# Substitutions in a minibinder against a Caldilineaceae ATP-binding cassette protein

Target, an ATP-binding cassette domain-containing protein from unclassified Caldilineaceae (possibly one domain of it): MYIRVLAPDRRRRNPGDWGASLVPERQLTSEAIIKVRDLSYSYPGEISALRSVNLDILPGEFVAIIGSNGSGKTTLVKQFNGLLKPSQGHVLVDGLDTRSSRVSELSRIVGFVFQNPDHQIFAYSVWEEASFGLKLQKLDSESVERQTSDALKAVSLDGLRDRHPRALSRGQRQRLATASILALNTPVLVLDEPTTGQDYLSRRQIMELAVGLHAEGRTVLMVTHDMALVAEYATRVIVMQDGEVACDASPKEVFEREEMLRATGLDLPPVVKIARGLREFGFSETPLTQAELVETLLTAIRS

Starting minibinder, 67 residues: MTPEERARRVADLYERMRYEDDPRWPHYEKYARKRQYFYENPDESLTLEERLEAVLDYFEGEDEDDQ

Backbone model:
């Protein structure tokens, strides 16, 4: 009767089905979920942080947004949940104009994990914090229990549900903030410097989570300066410089544009640096991973 | 204020308080004061929603023009 419509497989509904339900199957081929048009932004009392930005984000992309400090990359993504509003131009998020929408409305579409979890956690228990957004949406208690449990398990906090957040480590608080966003199952996930200040295990957990969500159809935006992550995971790279889009291309195309990279002061992925050092010996490829480098080197040696 | 409107204002307060965390941002001072009041008035007998409602009630009038 209603079982399949009202209580779908949570695994299939959360990552893939939520994206499909927000972007009908026939629309997956034609519509951007984020549209940015002639966007300029200035902080109070400061010069322009964004200057005439134009771009579209399509459902299901894994986009890296890179640039030096002060390039506008964080300012850009904070337009997408309405925290910052355009000074000029407009931003549409799933058809909603961010200038006329509340942050709470946009947060149902764009889940945003910021760098500082200490200002993102307010409850007295892990469970209360992770479930609060669902309770505000007035989901029934069974759904709240299930979705919250799944989100806490995804970040390895399911055994700590009664723990006071002040008793958590910094890395555990970051994962709690992430779980509170994951529970809402938004079609877009924004990771702002997701691995900065994390040890290797926490970094791996966060990236494996993001990759899994993307593989299930979620749109992922990652603000980072870690070029190895960009080379390994991104399907598209947006390079910001001085509040403008300097380049918007595949990772390989971005890392092949030597003059632009030099002008923006961006580092290269280690694999790309090795490949560039081999050009004087006739190697012309731009590998993005260690495996690709090894394979292309072996092919070159055999020829 | 209808129960629906109050719930919407609680939701917006929650999101704003957790994300308005940079002194350069246009509403930073407003939400910094609300966070300070929230943390200075702990009450473990209240749910998170009830604690946020108390913040709304204390600052009533300041937020009527927010979108």
């Amino acid at each position: 009767m209603y079982i399949r419509v009202l209580a779908p497989d949570r695994r299939r509904r959360n990552p893939g089905d939520w994206g499909a339900s927000l972007v009908p199957e026939r629309q997956l081929t034609s519509e951007a979920i984020i549209k940015v048009r002639d966007l300029s932004y200035s902080y109070p009392g400061e010069i322009s942080a964004l200057r005439s930005v134009n771009l579209d984000i399509l459902p299901g992309e894994f986009v890296a947004i890179i640039g030096s400090n002060g390039s506008g990359k964080t300012t850009l993504v904070k337009q997408f949940n309405g925290l910052l509003k355009p000074s000029q131009g407009h931003v549409l998020v799933d058809g909603l104009d961010t200038r006329s929408s509340r942050v709470s409305e946009l947060s149902r579409i764009v889940g945003f994990v910021f760098q500082n979890p200490d200002h993102q956690i307010f409850a007295y228990s892990v469970w209360e914090e992770a479930s609060f957004g669902l309770k505000l949406q007035k989901l029934d208690s069974e759904s709240v229990e299930r979705q919250t449990s799944d989100a806490l398990k995804a970040v390895s906090l399911d055994g700590l549900r009664d723990r006071h957040p002040r008793a958590l480590s910094r890395g555990q608080r970051q994962r709690l903030a992430t779980a509170s966003i994951l529970a809402l199952n938004t079609p877009v996930l924004v990771l702002d410097e997701p691995t900065t200040g994390q040890d290797y295990l926490s970094r791996r957990q966060i990236m494996e989570l993001a990759v899994g969500l993307h593989a299930e159809g979620r749109t992922v935006l990652m603000v980072t300066h870690d070029m190895a992550l960009v080379a390994e995971y991104a399907t598209r790279v947006i390079v910001m410089q001085d509040g403008e889009v300097a380049c918007d291309a595949s990772p390989k195309e971005v890392f092949e544009r030597e003059e632009m990279l030099r002008a923006t002061g961006l580092d290269l992925p280690p694999v790309v640096k090795i490949a560039r050092g081999l050009r004087e010996f006739g190697f012309s490829e731009t590998p993005l991973t260690q495996a690709e480098l090894v394979e292309t080197l072996l092919t070159a040696i055999r020829s | 204020m209808t129960p629906e409107e109050r719930a919407r204002r609680v939701a917006d307060l929650y999101e704003r308080m957790r994300y308005e965390d940079d002194p350069r941002w246009p509403h930073y001072e407003k939400y910094a004061r609300k966070r300070q009041y929230f943390y200075e008035n702990p009450d473990e007998s209240l749910t998170l929603e009830e604690r946020l409602e108390a913040v709304l009630d204390y600052f009533e009038g300041e937020d009527e023009d927010d979108q």

The target site ran from Tyr43, Lys78 and Leu83, past Arg102 to Ser107, to a largely hydrophobic stretch including Phe122, Tyr124, Phe132 and Leu136. The binder laid its first helix across this surface, flanked by the following loop and its other two helices.

Every structure and binding outcome described here was computed, not measured. Each step altered the parent sequence, meaning the best design up to that point, and was compared with it.

## Step 1. R8A, A11E, D43H, D66L

With R8A, A11E, D43H and D66L, predicted affinity fell sharply. The variant could not be placed reliably on the target and was dropped. In the parent, binder Ala11 lay near target Ser104 and Leu136, where a larger, charged side chain may have fitted poorly, though the other substitutions could equally have been responsible.

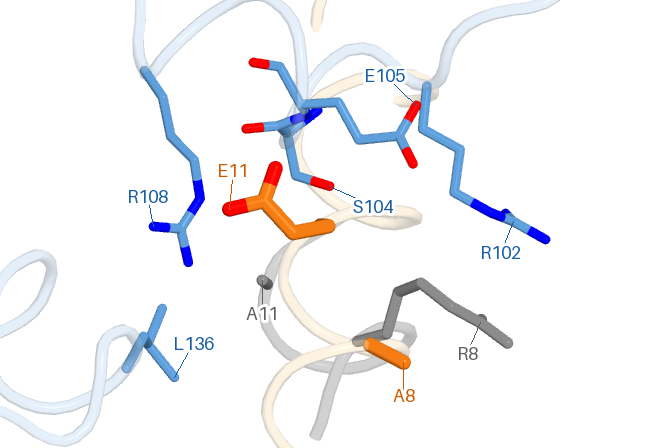
A11E and R8A overlaid on the parent's pose near target Arg102, Ser104 and Leu136, with old side chains gray, new ones orange and target residues blue. Dashes in these pictures mark polar contacts in a single prediction; the description keeps to bonds found in a majority of the models.

## Step 2. D43I, R51F

D43I and R51F were predicted to be severely damaging, and no dependable binding mode emerged. Binder Arg51 had hydrogen-bonded to target Tyr124 and the Phe122 backbone, which phenylalanine's side chain cannot do. Binder Asp43 had bonded to Tyr124 through its backbone, so its replacement offered a less obvious explanation.

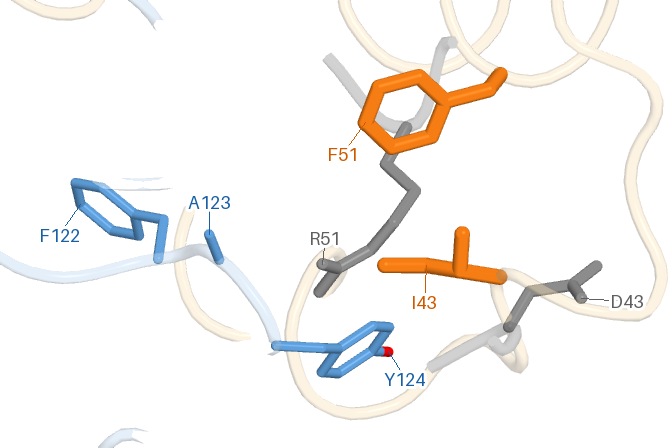
R51F and D43I overlaid on the parent's pose beside target Phe122, Ala123 and Tyr124.

## Step 3. R8K, D12E, R18Y, L48M

Predicted affinity decreased steeply with R8K, D12E, R18Y and L48M, leaving the binder's position uncertain. The least conservative substitution was R18Y, which put a rigid ring where the binder's arginine had reached past target Gln120 and Phe122 to bond with Ser180. L48M also reshaped a side chain nestled against target Phe122 and Phe132.

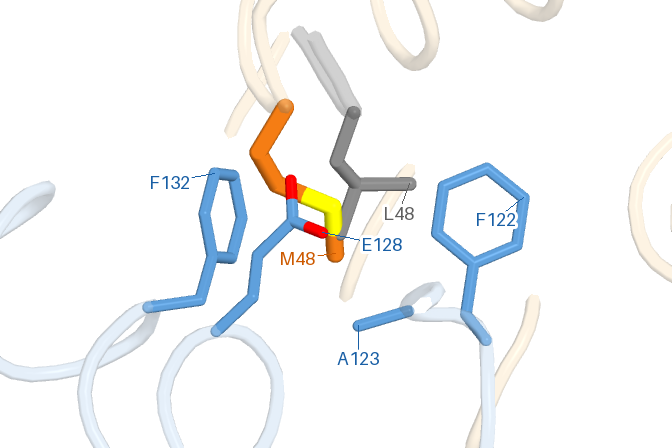
L48M among target Phe122, Ala123, Glu128 and Phe132.

## Step 4. R8V, D43G

R8V with D43G was predicted to diminish binding greatly. Removing binder Arg8 should have eased repulsion from target Arg102, yet no trustworthy complex formed in the model. Valine is a poor helix former, and glycine may have loosened the binder loop that bonded to target Tyr124.

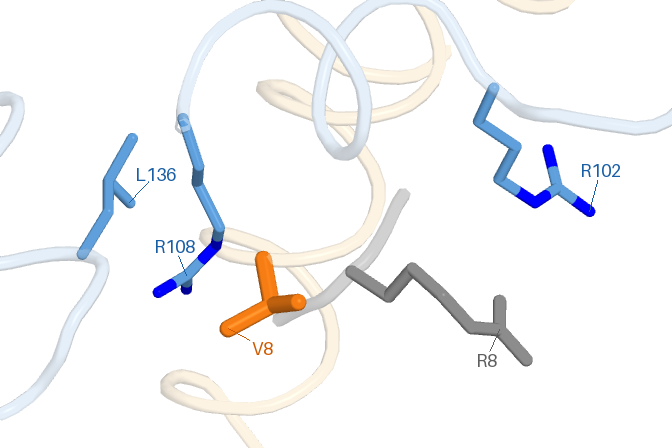
R8V overlaid on the parent's pose near target Arg102, Arg108 and Leu136.

## Step 5. M17Y, R24Y

Introducing M17Y and R24Y caused a large fall in predicted affinity. Binder Met17 had rested against target Phe122, and binder Arg24 against target Tyr43. Rigid rings may have suited these spots less than flexible chains, but the variant gave no reliable structure in which to check.

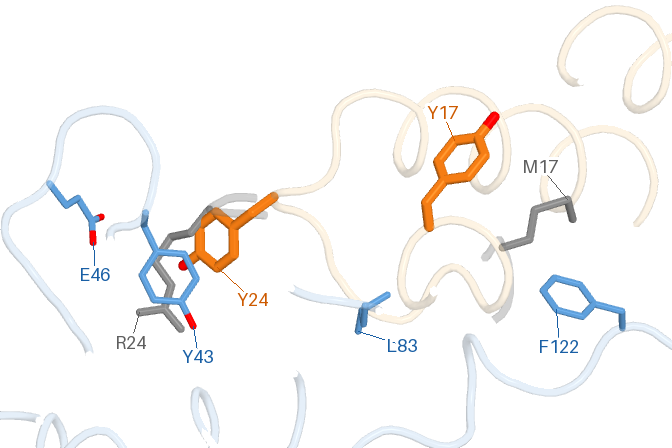
R24Y and M17Y overlaid on the parent's pose with target Tyr43, Glu46, Leu83 and Phe122.

## Step 6. Y14I, P26Y

Y14I and P26Y were predicted to be highly damaging, and the docking became ambiguous. Binder Tyr14 had lain among target Phe122, Phe132 and Leu136 while hydrogen-bonding to Glu129. Isoleucine lacks both its reach and its hydroxyl. Binder Pro26 had only grazed the target, though it may have shaped its own loop.

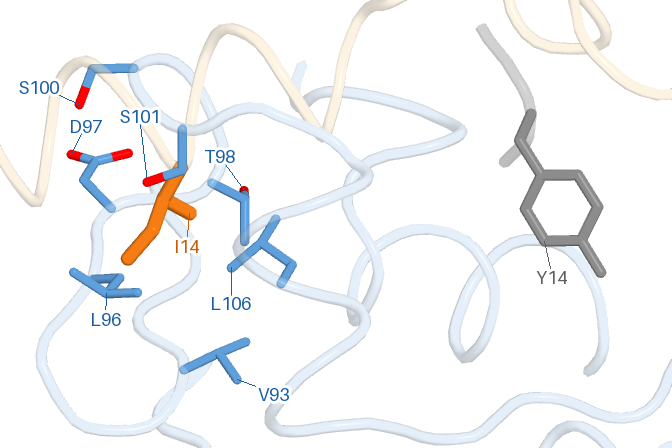
Y14I overlaid on the parent's pose, with target Val93, Leu96, Asp97 and Leu106 among the residues drawn.

## Step 7. E44Q, E49S

Predicted affinity dropped far below the parent's with E44Q and E49S, and the binder found no convincing placement. Binder Glu44 had leaned on target Tyr124, and binder Glu49 on target Phe132. Serine would cover less of that ring, but these modest contacts did not explain so large a loss. The starting design remained the parent sequence.

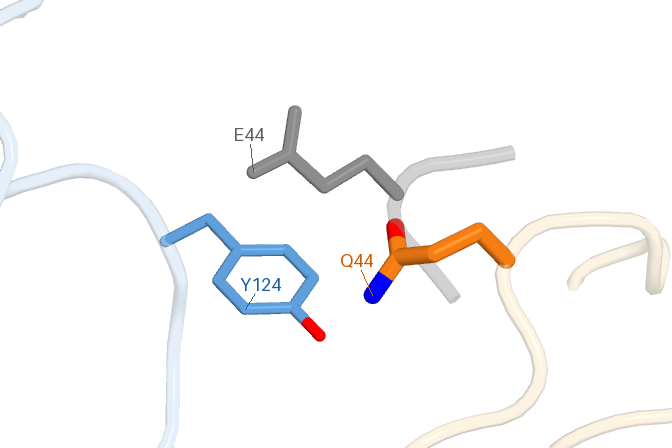
E44Q overlaid on the parent's pose beside target Tyr124.

## Step 8. R16W, Y39R

With R16W and Y39R, predicted affinity increased. Binder Arg16 had sat close to the like-charged target Lys85. Tryptophan removed that pairing, kept the contact with target Val103 and extended to Leu83, a sensible match for a hydrophobic patch.

Binder Arg39 hydrogen-bonded to the target's Asp118 backbone, whereas Tyr39 had bonded to the Ile121 backbone and touched Phe122. Binder Asp12 also gained a salt bridge with target Arg102. Neither substitution was tested alone, and both entered the parent sequence.

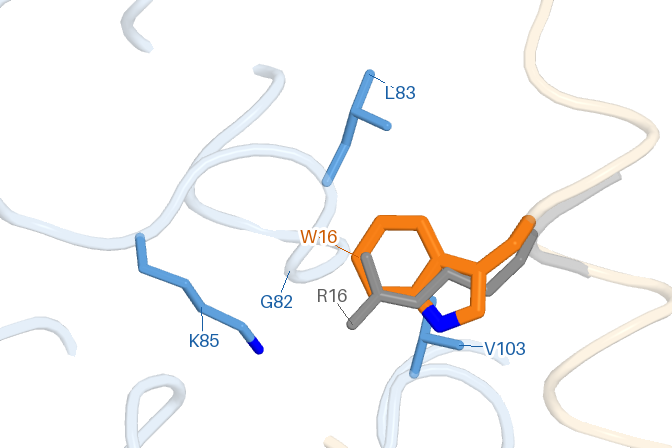
R16W beside target Gly82, Leu83, Lys85 and Val103.

## Step 9. R8E, R51I

R8E and R51I were predicted to diminish binding drastically, with no well-defined complex. Glutamate at binder position 8 should have been electrostatically compatible with target Arg102. Suspicion fell more on R51I, which, like R51F, removed the side chain that bonded to the target's Phe122 backbone and lay along Tyr124.

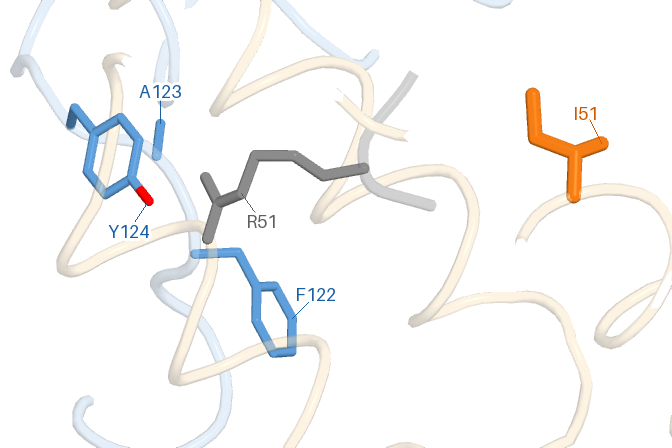
R51I overlaid on the parent's pose beside target Phe122, Ala123 and Tyr124.

## Step 10. W16R, Y19G

W16R with Y19G was predicted to be tolerated, leaving binding about level. Binder Arg16 returned to the vicinity of target Lys85, and Gly19 gave up the tyrosine's bond to target Asn81 and most of its contact with Leu83 and Phe114. The contacts did not explain why this cost so little. Arg39, still present, may have mattered more than Trp16 in step 8. The parent sequence was kept.

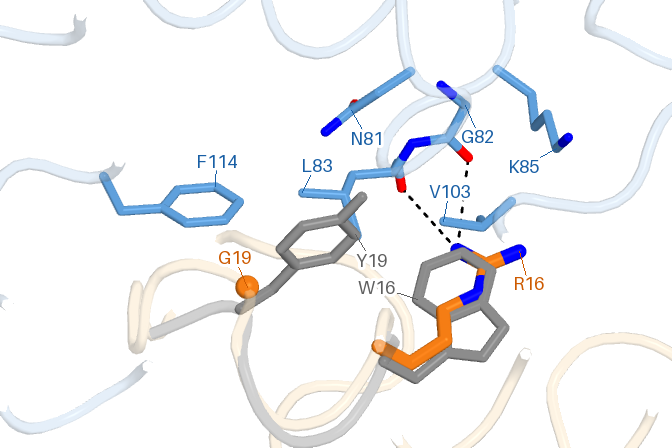
Y19G and W16R near target Asn81, Leu83, Lys85, Val103 and Phe114.

## Step 11. R8E, E15W, W25E, E44P

Predicted affinity rose with R8E, E15W, W25E and E44P. Binder Trp15 lost the glutamate's hydrogen bond to target Ser107 but stretched beyond Ser104 and Ser107 to Ile181 and Leu184, plausibly burying more hydrophobic surface. Binder Glu25 gave up the tryptophan's contacts with target Leu83, formed a salt bridge with Lys78 and touched Tyr43 and Leu84.

Binder Glu8 ended the like-charge pairing with target Arg102, while Pro44 only brushed target Tyr124. All four were carried forward, their individual contributions unresolved. The presence of R8E here further implicated R51I in step 9.

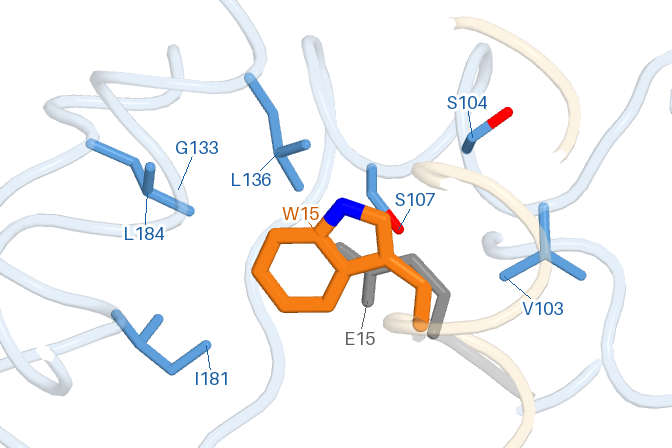
E15W among target Ser104, Ser107, Ile181 and Leu184.

## Step 12. D21F, E64D

D21F and E64D left predicted affinity essentially unchanged. Binder position 21 exchanged contact with target His119 for contact with Phe114, while binder Tyr19 lost touch with target Ile181, perhaps an even trade. Binder position 64 had no persistent partner in either form. Neither substitution was retained.

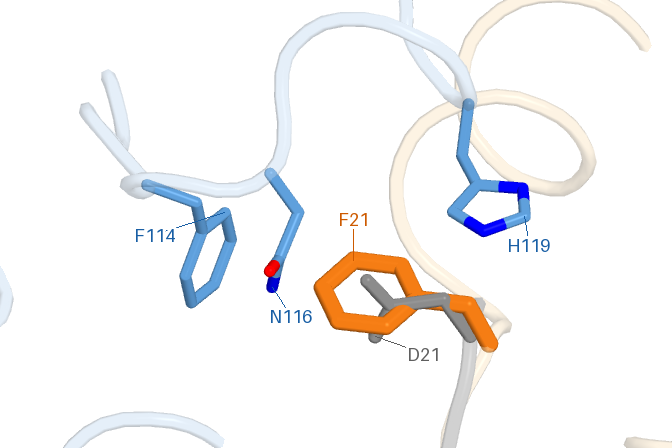
D21F near target Phe114, Asn116 and His119.

## Step 13. Y14D, Y19F, L48I, R51K

Y14D, Y19F, L48I and R51K were predicted to be very damaging. Binder Asp14 lost the contact with target Phe122 and the bond to Glu129, and put a charge beside hydrophobic Phe132 and Leu136. Binder Ile48 no longer reached target Phe122, and binder Lys51 bonded to Tyr124 but not to the Phe122 backbone. Binder Phe19 lacked the hydroxyl for bonding to the target's Phe112 backbone, and binder Arg18 lost its bonds to target Ala177 and Ser180. The weakened hold around Phe122 was a likely reason for discarding this variant's gains elsewhere as insufficient.

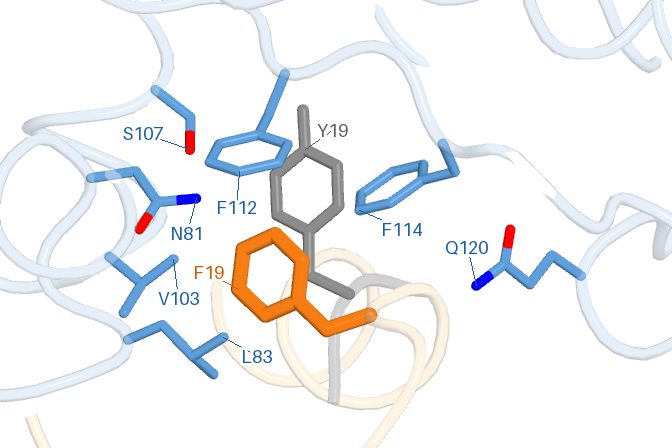
Y19F among target Asn81, Leu83, Val103, Phe112 and Phe114.

## Step 14. D12E, W15Y, Y19Q, D43L

Predicted affinity decreased with D12E, W15Y, Y19Q and D43L. Binder Glu12 kept its hydrogen bonds to target Val103 and Ser104 but lost the Arg102 salt bridge. Binder Tyr15, Gln19 and Arg18 all missed target Ile181, and Gln19 also let go of Phe112. Binder Leu43 preserved the backbone bond to target Tyr124. The lost salt bridge and barer Ile181 plausibly contributed, and the parent sequence stood.

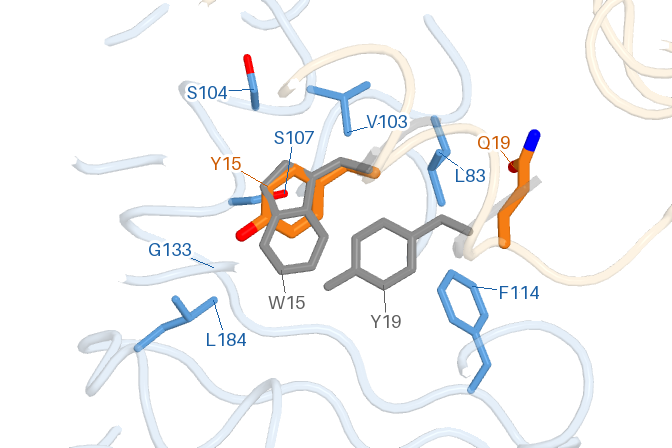
W15Y and Y19Q near target Leu83, Ser107, Phe114 and Leu184.

## Step 15. Y19G, E20V

With Y19G and E20V, predicted affinity held roughly steady. Binder Gly19 surrendered the tyrosine's contacts with target Phe112 and Ile181, and binder Val20 merely skimmed target His119. New bonds from binder Trp15 to target Ser107 and from binder Arg18 to the target's Gln120 backbone may have compensated. As in step 10, Tyr19 seemed dispensable despite its contacts. The parent sequence did not change.

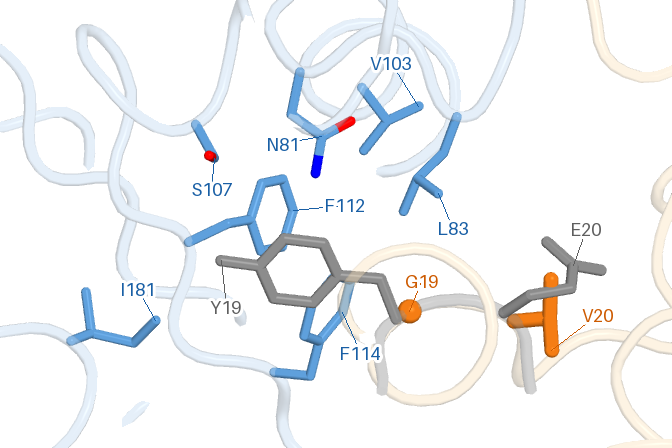
Y19G and E20V near target Leu83, Phe112, Phe114 and Ile181.

## Step 16. R18K, R24K, E25I, L48F

R18K, R24K, E25I and L48F were predicted to diminish binding severely. Binder Lys18 retained the target Glu129 salt bridge and Ser180 bond but traded the Ala177 backbone for that of Gln120. Binder Lys24 still touched target Tyr43, while Ile25 forfeited the salt bridge to target Lys78. Binder Phe48 lost target Ala123 and its backbone bond to Glu128. Its bulk may have displaced its neighbors, since binder Tyr14 and Arg51 both lost their hold on target Phe122. The variant was set aside.

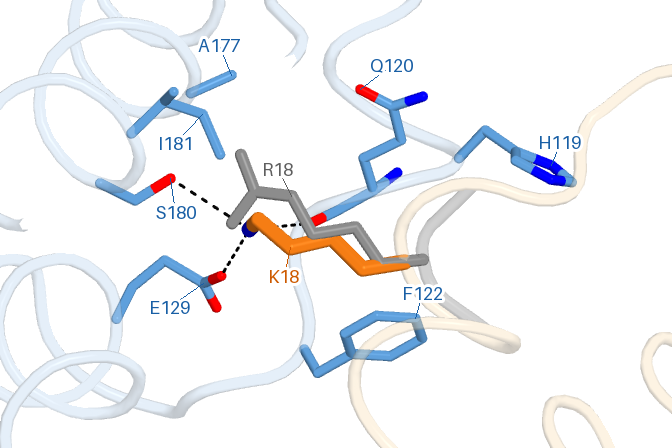
R18K among target Gln120, Phe122, Glu129, Ala177, Ser180 and Ile181.

## The final design

The best design was that of step 11, carrying R8E, E15W, R16W, W25E, Y39R and E44P. Its predicted affinity was far above the start's, and its interface was modelled with confidence.

Final sequence: MTPEERAERVADLYWWMRYEDDPREPHYEKYARKRQYFRENPDPSLTLEERLEAVLDYFEGEDEDDQ

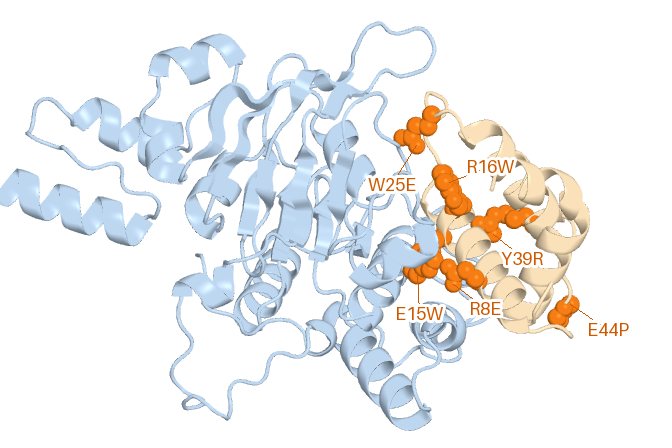
The final complex, with the target pale blue, the binder pale orange and side chains differing from the start as orange spheres.

## What the target wants from a binder

The predictions favored a close fit around target Phe122 and Phe132. Binder Tyr14 supplied a ring and a hydroxyl for target Glu129, Leu48 supplied a medium-sized hydrophobic chain, and Arg51 bonded to the target's Phe122 backbone and Tyr124. Binder Arg18 reached target Glu129, Ala177 and Ser180. Every variant altering one of these four fared far worse, though always with other substitutions present.

Around that core, the predictions favored a large aromatic at binder position 15 for target Ile181 and Leu184, and arginine at 39 for the target backbone at Asp118 and Ile121. They also favored acidic side chains facing the target's positive charges, with Asp12 at Arg102 and Glu25 at Lys78. Trp16 suited target Leu83 and Val103, although its benefit was less certain, and binder positions 19, 20, 21 and 64 appeared permissive.

The changes to avoid, on these predictions, were charge or lost reach at binder position 14, reshaping Leu48, and replacing Arg18 or Arg51, even with lysine.